The starting design was a helical minibinder of 82 residues, set against the polymerase beta nucleotidyltransferase domain-containing protein from the Bacteroidota/Chlorobiota group. Every structure and binding change we will discuss was predicted by computation, not observed.

The target sequence: MRKNNKIKTLGIDDFKLVAKIKKILNSQFKNSVEDIYCYGSRISKNNKDSDFDLVLVTTKNLDWKKEYQYSKIIIDLGIENNIVFDPQFISKADLKKFTFHPYIQEVISTGQVI

The starting binder: MSEEFRGLSPRLKLAVLAYRRPEFKIGRKLLRRRIRETSSERVVRELFELAEKLQRELAKAVSVEEAERVAEEFVRELKRIQ

Predicted starting complex, target first:
Amino acid sequence: MRKNNKIKTLGIDDFKLVAKIKKILNSQFKNSVEDIYCYGSRISKNNKDSDFDLVLVTTKNLDWKKEYQYSKIIIDLGIENNIVFDPQFISKADLKKFTFHPYIQEVISTGQVI
Amino acid sequence: MSEEFRGLSPRLKLAVLAYRRPEFKIGRKLLRRRIRETSSERVVRELFELAEKLQRELAKAVSVEEAERVAEEFVRELKRIQ
Repeated sequence: MRKNNKIKTLGIDDFKLVAKIKKILNSQFKNSVEDIYCYGSRISKNNKDSDFDLVLVTTKNLDWKKEYQYSKIIIDLGIENNIVFDPQFISKADLKKFTFHPYIQEVISTGQVI
Repeated sequence: MSEEFRGLSPRLKLAVLAYRRPEFKIGRKLLRRRIRETSSERVVRELFELAEKLQRELAKAVSVEEAERVAEEFVRELKRIQ
């Protein structure tokens, strides 16, 4: 069995959980999530006590009701696993358009993509 | 302060503001938690209405100062919803 040595600061179970979130959301919302960036102190500083910051890159901009529906699924799964997720949602178009914005650069440069 | 928020989509403004302002980040988490945990349909409706208002008002903000005022009002309104 070969270990994936490209995973830096997160344990394998953390990444498996985020991958599960992506699969569930794409099953329920018609392949709407392209990528999930795992970033923030949990990733960059290996701080397991900090919130698990996520940026979900979606195919279209979400309205607030859809954002809540996605967030509820993410947060419920986090509760089951004793993890506090903090999701943000950015469309693929926004990620591309604002690539050089300091926030986007922070997410891309320090984050792990699923 | 700068016009950091000029031109950003409402979604990106929310993400940037949450990244910069811990009280706002905490408030948004509390909003989500309260919607999940509250049994009152009136309170849930008011919390959803507050979330929609936040998005509309933040869409108008172009300066950091304007966005911070929107964030402060959101936190105050959240506290008033019983």

The binder's first two helices and their connecting loop lay against the target's Phe98, His101 and Tyr103. Its third helix offered lysines and arginines to the target's Asp51, Asp53, Glu67, Asp76 and Asp86, and its fourth met the target's Trp64 and Tyr68. Each variant changed the binder and was compared with the parent sequence, the best design up to that point.

## Variant 1

We begin with leucine 8 to methionine and phenylalanine 48 to glutamate, which together were predicted to bind far more strongly than the starting design. Met8 kept the leucine's contacts with the target's Phe98 and His101, while Glu48 gave up the phenylalanine's hold on the target's Trp64 and Tyr68. The binder's Glu4 gained a hydrogen bond to the target's His101, but the contacts hardly explain so large a gain. Both mutations were carried forward.

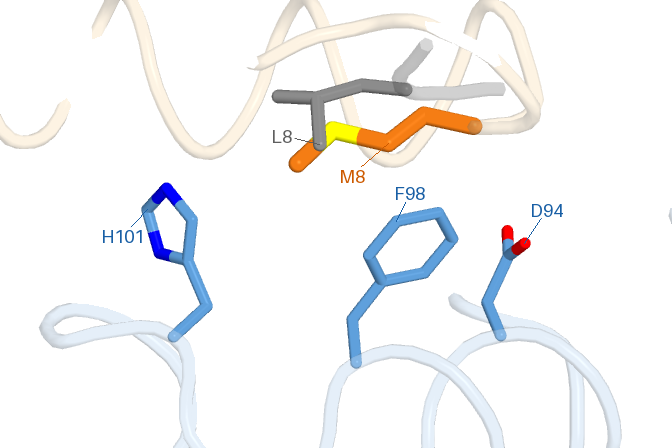
Leucine 8 to methionine near Phe98 and His101, with the old side chain in gray, the new in orange and the target's residues in blue. Throughout, dashed lines are the polar contacts of just the one model drawn; a bond that most other predictions lack is treated as absent in the text.

## Variant 2

With leucine 12 to arginine and tyrosine 19 to aspartate, predicted affinity sank far below the parent's. Leu12 had nestled against the target's Phe98 and Tyr103, and Tyr19 against its Tyr103 and Glu106. Charges probably suited this largely aromatic surface poorly, though the variant could not be placed reliably.

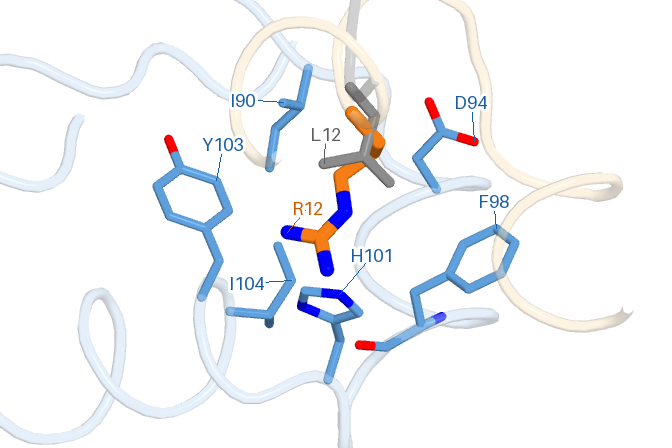
Leucine 12 to arginine, laid onto the parent's pose, near the target's Ile90, Phe98 and Tyr103.

## Variant 3

For tyrosine 19 to valine with leucine 54 to tryptophan, the computed verdict was strongly destabilizing for binding. Val19 still touched the target's Tyr103 but lost the tyrosine's packing and hydrogen bond with the target's Glu106. Position 54 made no lasting contact either way, so the shortened residue 19 was the likelier cause.

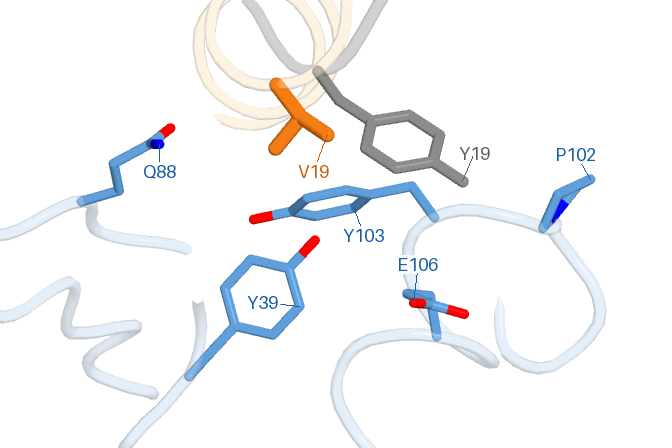
Tyrosine 19 to valine beside the target's Pro102, Tyr103 and Glu106.

## Variant 4

Glutamate 4 to serine, tyrosine 19 to arginine and arginine 28 to threonine gave much weaker predicted binding. The original residues had hydrogen-bonded to the target's His101, Glu106 and Gln88, respectively. No dependable pose emerged, so we cannot say which loss mattered most.

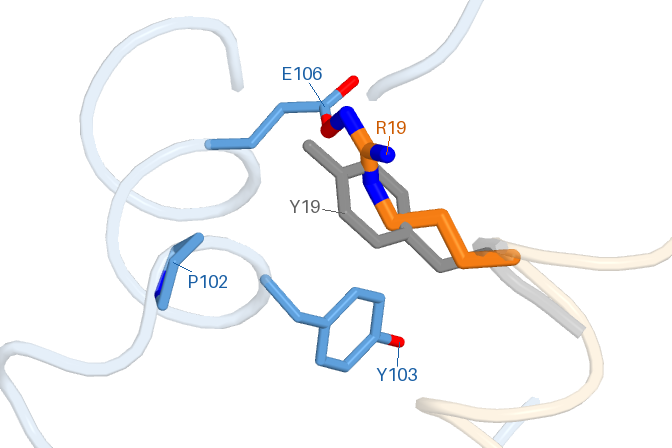
Tyrosine 19 to arginine beside the target's Tyr103 and Glu106.

## Variant 5

After serine 9 to proline, arginine 11 to isoleucine and tyrosine 19 to alanine, modelled affinity fell below the parent's. Pro9 leaned on the target's Asp94, where serine had made a hydrogen bond. Ile11 touched the target's Glu67 and Phe89 but could not keep arginine's salt bridge to Glu67, and Ala19 fell short of the target's Glu106. Any of these lost polar links could have contributed.

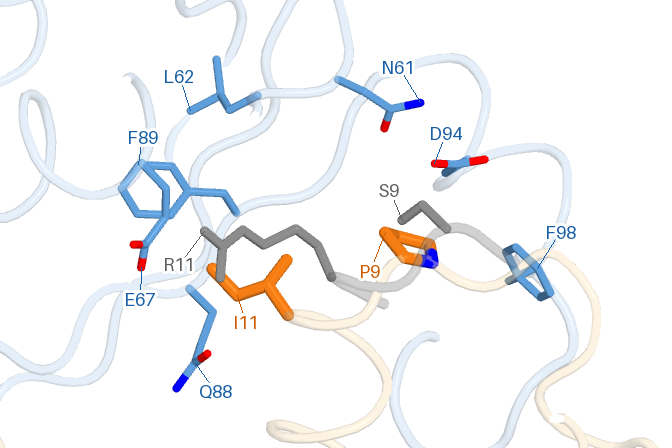
Arginine 11 to isoleucine and serine 9 to proline near the target's Glu67, Phe89 and Asp94.

## Variant 6

The model judged arginine 28 to glutamate with lysine 29 to phenylalanine roughly neutral for binding. Glu28 lost the salt bridge to the target's Glu67 but still hydrogen-bonded to its Gln88, and Phe29 let go of its Asp51 and Asp86. New hydrogen bonds from the binder's Ser9 and Arg11 may have compensated. Neither positive charge appeared indispensable, but the parent stayed.

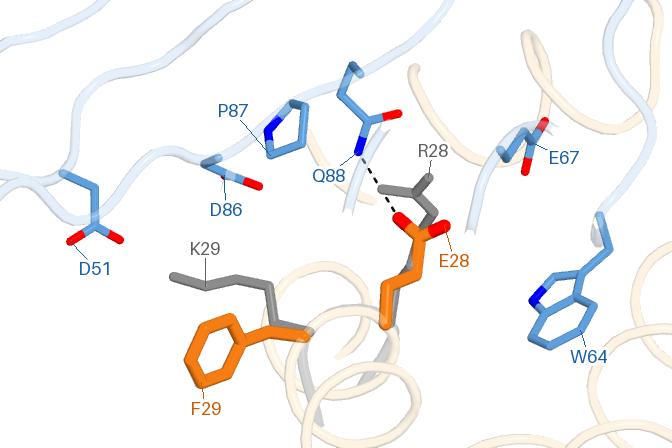
Arginine 28 to glutamate and lysine 29 to phenylalanine near the target's Asp51, Glu67, Asp86 and Gln88.

## Variant 7

Glycine 7 to tyrosine and alanine 51 to glutamate were expected to weaken binding. Tyr7 only grazed the target's Lys97 and Phe98, much as glycine had. Glu51 kept alanine's contact with the target's Trp64 but brought a negative charge close to its Glu67, a plausible source of repulsion.

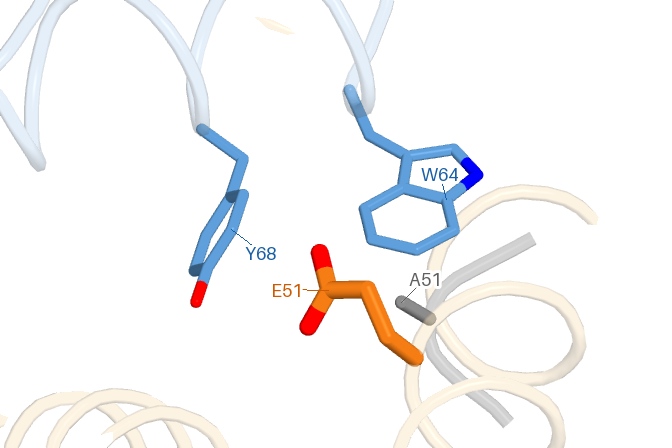
Alanine 51 to glutamate beside the target's Trp64 and Tyr68.

## Variant 8

With tyrosine 19 to leucine and leucine 31 to methionine, computed affinity dropped steeply. Position 31 had no steady contact before or after. Leu19 met the target's Tyr103 but, like valine and alanine, missed its Glu106, suggesting that a greasy side chain could not replace tyrosine's long ring and hydroxyl.

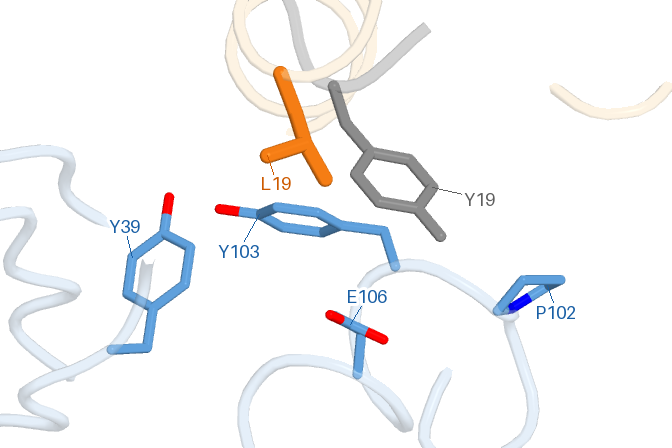
Tyrosine 19 to leucine near the target's Tyr103 and Glu106.

## Variant 9

Arginine 20 to alanine, lysine 29 to methionine and arginine 32 to valine came out as destabilizing in the predicted complex. Position 20 stayed clear of the target. Met29 and Val32 found nonpolar contacts around the target's Ile75, but salt bridges to its Asp51, Glu67 and Asp86 vanished, as did Arg32's hydrogen bond to the backbone of the target's Pro87. The new packing apparently could not repay those losses.

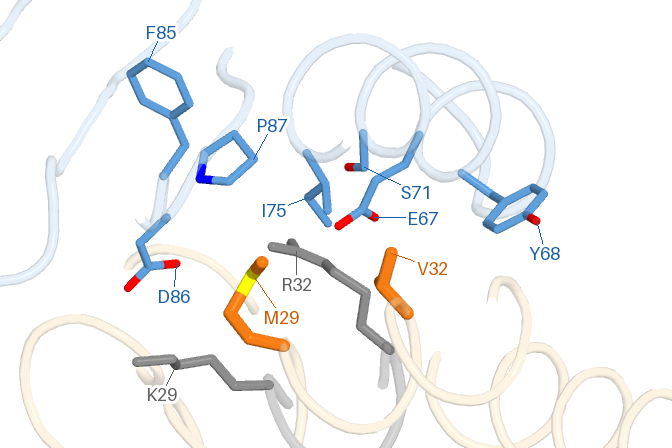
Arginine 32 to valine and lysine 29 to methionine near the target's Ile75, Asp86 and Pro87.

## Variant 10

Glycine 7 to glutamate and glutamine 55 to glutamate gave predicted binding on par with the parent. Both positions had only brushed the target. Now Glu7 formed a salt bridge with the target's Lys97, and Glu55 hydrogen-bonded to the backbone of its Trp64. However, the binder's Glu4 left the target's His101, and Val16 left its Tyr103, perhaps cancelling the gains. The parent was retained.

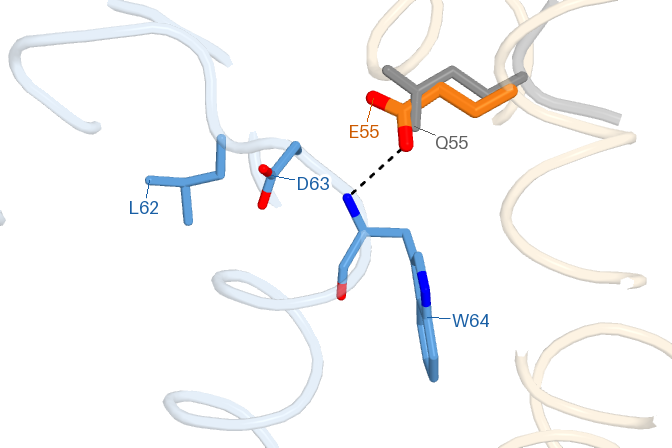
Glutamine 55 to glutamate beside the target's Asp63 and Trp64.

## Variant 11

On changing leucine 12 to alanine and arginine 28 to glutamine, predicted affinity fell far below the parent's. Ala12 no longer reached the target's Phe98 and Tyr103, while Gln28 lost the bridge to its Glu67 and scarcely met its Gln88. Since position 28 had tolerated glutamate, the emptied hydrophobic site was a natural suspect, though not a proven one.

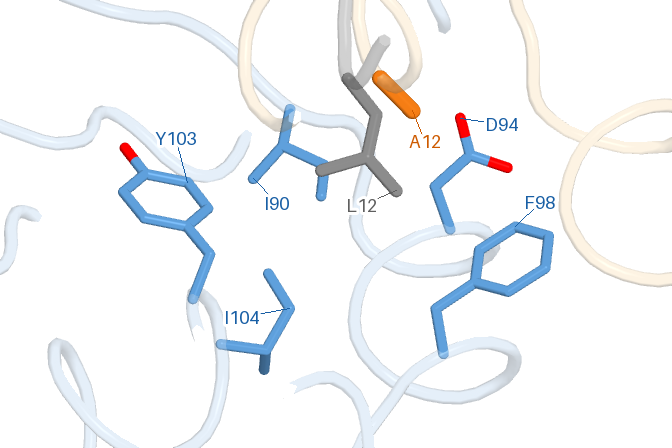
Leucine 12 to alanine near the target's Asp94, Phe98 and Tyr103.

## Variant 12

The computed verdict on lysine 29 to serine with arginine 32 to aspartate was unfavorable for binding. Both short side chains all but lost touch with the target, giving up the salt bridges and the bond to its Pro87 backbone. This acidic patch seemed to favor a long, basic residue at position 32.

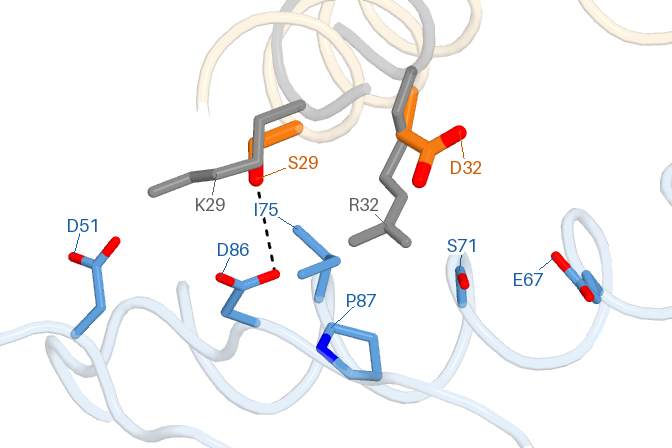
Arginine 32 to aspartate and lysine 29 to serine near the target's Asp51, Glu67, Asp86 and Pro87.

## Variant 13

Methionine 8 to glutamine and arginine 11 to lysine were predicted to bind far more weakly. Met8 had rested on the target's Phe98 and His101, and Arg11 had paired with its Glu67. Glutamine is more polar than methionine, and lysine lacks arginine's broad bonding group, but with the pose uncertain, either explanation remained a guess.

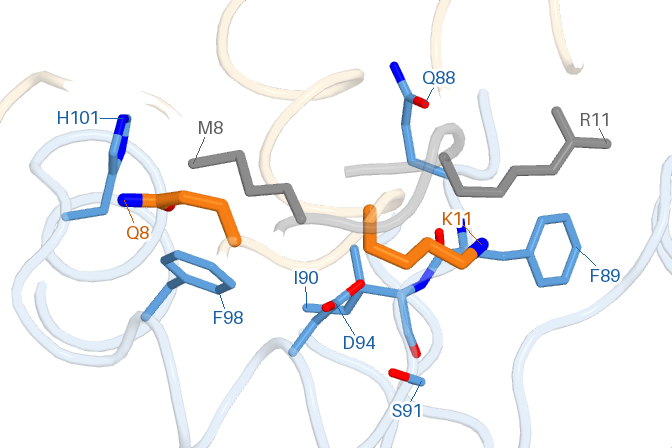
Arginine 11 to lysine and methionine 8 to glutamine, laid onto the parent's pose, near the target's Gln88, Phe98 and His101.

## Variant 14

With arginine 6 to threonine, leucine 12 to threonine and glutamine 55 to alanine, modelled affinity declined. Positions 6 and 55 had little contact to lose. Thr12 gained a hydrogen bond to the target's Asp94 but abandoned its Phe98 and Tyr103, probably a poor exchange for leucine's nonpolar bulk.

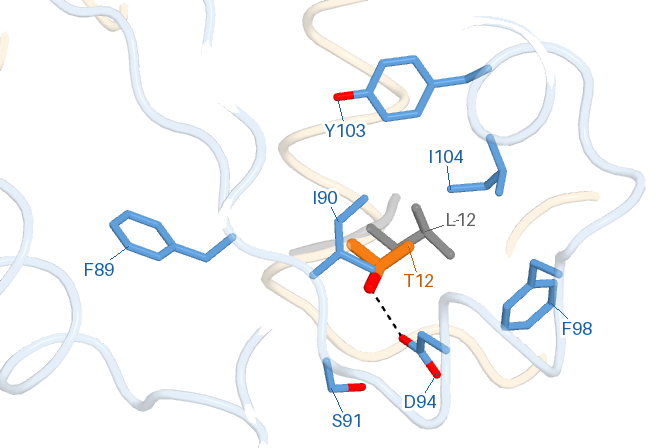
Leucine 12 to threonine near the target's Asp94, Phe98 and Tyr103.

## Variant 15

The model found serine 9 to proline with glutamine 55 to glutamate stabilizing for binding. Pro9 traded serine's hydrogen bond for packing against the target's Asp94 and Phe98, and may have stiffened the binder's loop. Glu55 turned a glancing contact with the target's Trp64 into packing and a hydrogen bond. Each had appeared before, with other partners and no gain, so the credit belonged to the pair. This became the parent sequence.

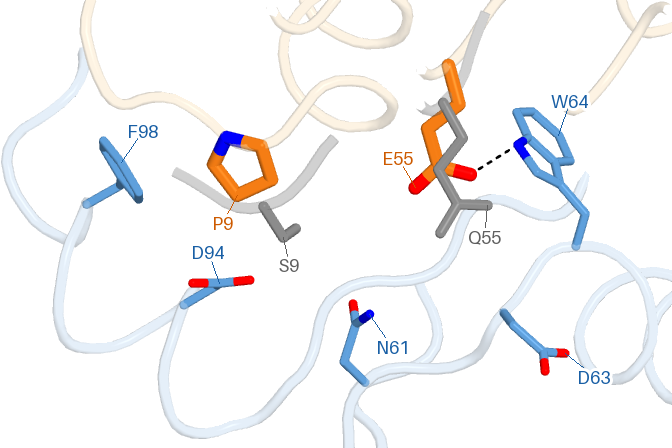
Serine 9 to proline and glutamine 55 to glutamate near the target's Trp64, Asp94 and Phe98.

## Variant 16

Glycine 7 to arginine, lysine 25 to arginine and arginine 28 to lysine gave much weaker predicted binding. Arg25 preserved the bridges to the target's Asp53 and Asp86, and Lys28 kept one that Arg28 had by then formed with Asp86. Arg7, though, put a positive charge beside the target's Lys97, and that repulsion may have contributed.

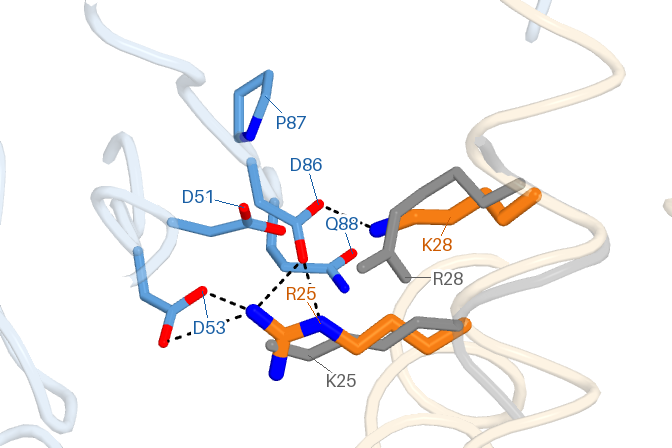
Arginine 28 to lysine and lysine 25 to arginine near the target's Asp53, Asp86 and Gln88.

## Variant 17

With glycine 7 to glutamate, alanine 15 to asparagine and glutamate 52 to aspartate, predicted affinity rose above the parent's. Glu7 again paired with the target's Lys97. Asn15 kept alanine's contact with the target's Tyr103, added its Gln88 and hydrogen-bonded to the backbone of its Phe89. Asp52 hydrogen-bonded to the target's Trp64, which glutamate had merely skimmed. Any of these polar links could have helped, and all three mutations were carried forward.

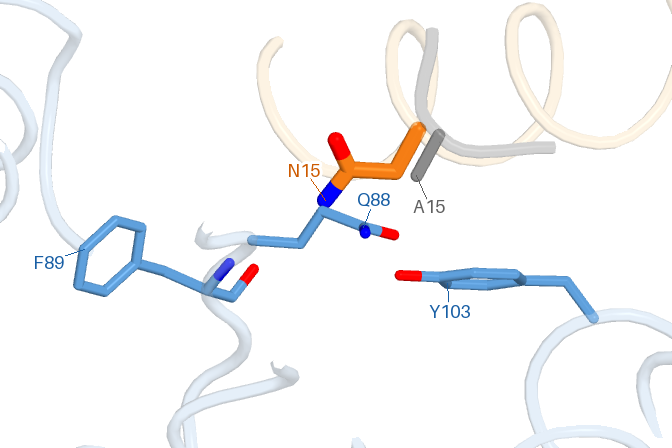
Alanine 15 to asparagine among the target's Gln88, Phe89 and Tyr103.

## Variant 18

Arginine 28 to lysine with lysine 29 to threonine was computed to be strongly destabilizing for binding. These positions lost their bridges to the target's Asp86 and Asp51, respectively, and the binder's Arg32 came away from the target's Pro87. The damage may have reflected a loosening of this whole polar network.

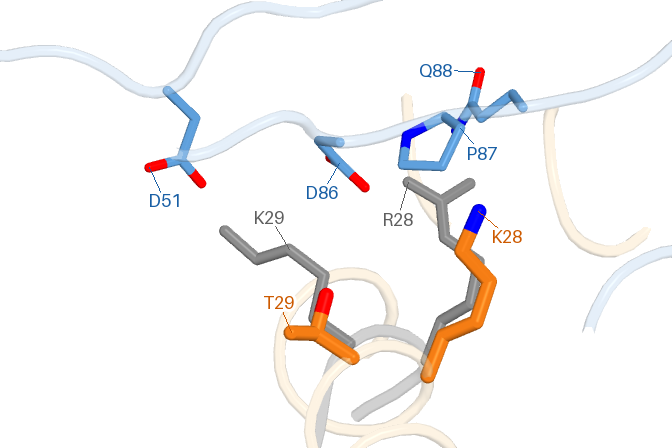
Arginine 28 to lysine and lysine 29 to threonine near the target's Asp51, Asp86 and Pro87.

## Variant 19

Tyrosine 19 to leucine and glutamate 48 to methionine were expected to weaken binding greatly. Met48 kept the contact that Glu48 had acquired with the target's Trp64, and added its Lys65. Leu19 held the target's Tyr103 but lost its Pro102 and Glu106, again pointing to tyrosine's reach.

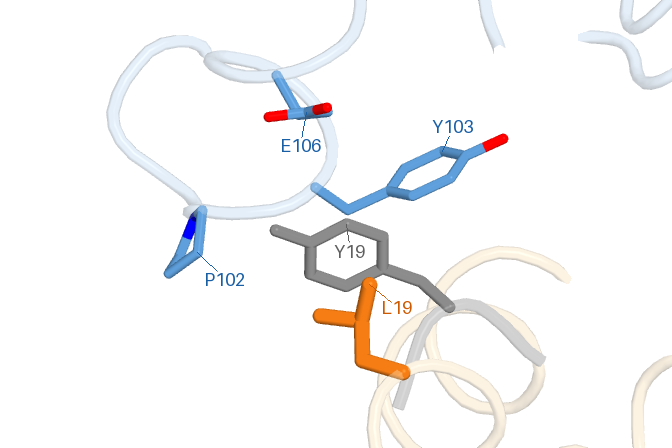
Tyrosine 19 to leucine beside the target's Pro102, Tyr103 and Glu106.

## What the predictions favored

The best design was variant 17, which also carried the mutations of variants 1 and 15. Its modelled interface was confident, and it was predicted to bind far better than the start.

The final sequence: MSEEFREMPPRLKLNVLAYRRPEFKIGRKLLRRRIRETSSERVVRELEELADKLERELAKAVSVEEAERVAEEFVRELKRIQ

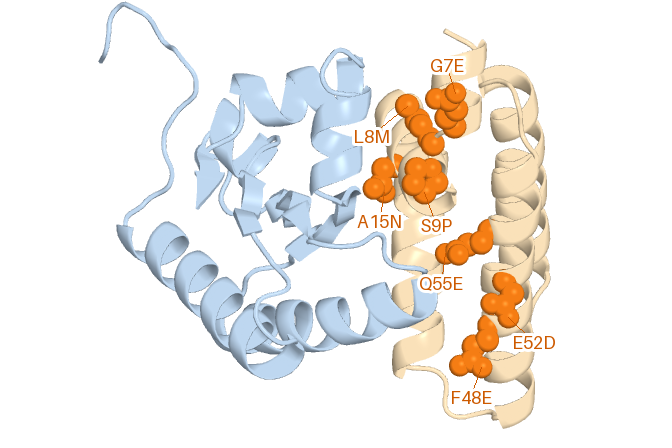
The final complex, with the target pale blue, the binder pale orange and the side chains that differ from the start as orange spheres.

Because mutations always came in groups, the lessons for single positions were inferences. Against the target's Phe98, His101 and Tyr103, the predictions favored nonpolar side chains in the binder: Met8, Leu12 and Val16. They favored tyrosine at 19, spanning the target's Pro102, Tyr103 and Glu106, and every variant that replaced it fared worse.

For the acidic surface, they favored the binder's Arg11 at the target's Glu67, and Arg32 at its Asp86 and Pro87 backbone. The binder's Lys25, Arg28, Lys29 and Arg36 completed that network, although 28 and 29 tolerated one joint replacement. The improved designs also placed Glu7 by the target's Lys97, Pro9 on its Asp94, Asn15 at its Phe89 backbone, and Glu48, Asp52 and Glu55 around its Trp64.

The predictions argued against small or polar residues at binder position 12, against shortening 32 and against giving up the tyrosine at 19. They also discouraged like charges at close range, whether positive at 7 beside the target's Lys97 or negative at 51 beside its Glu67.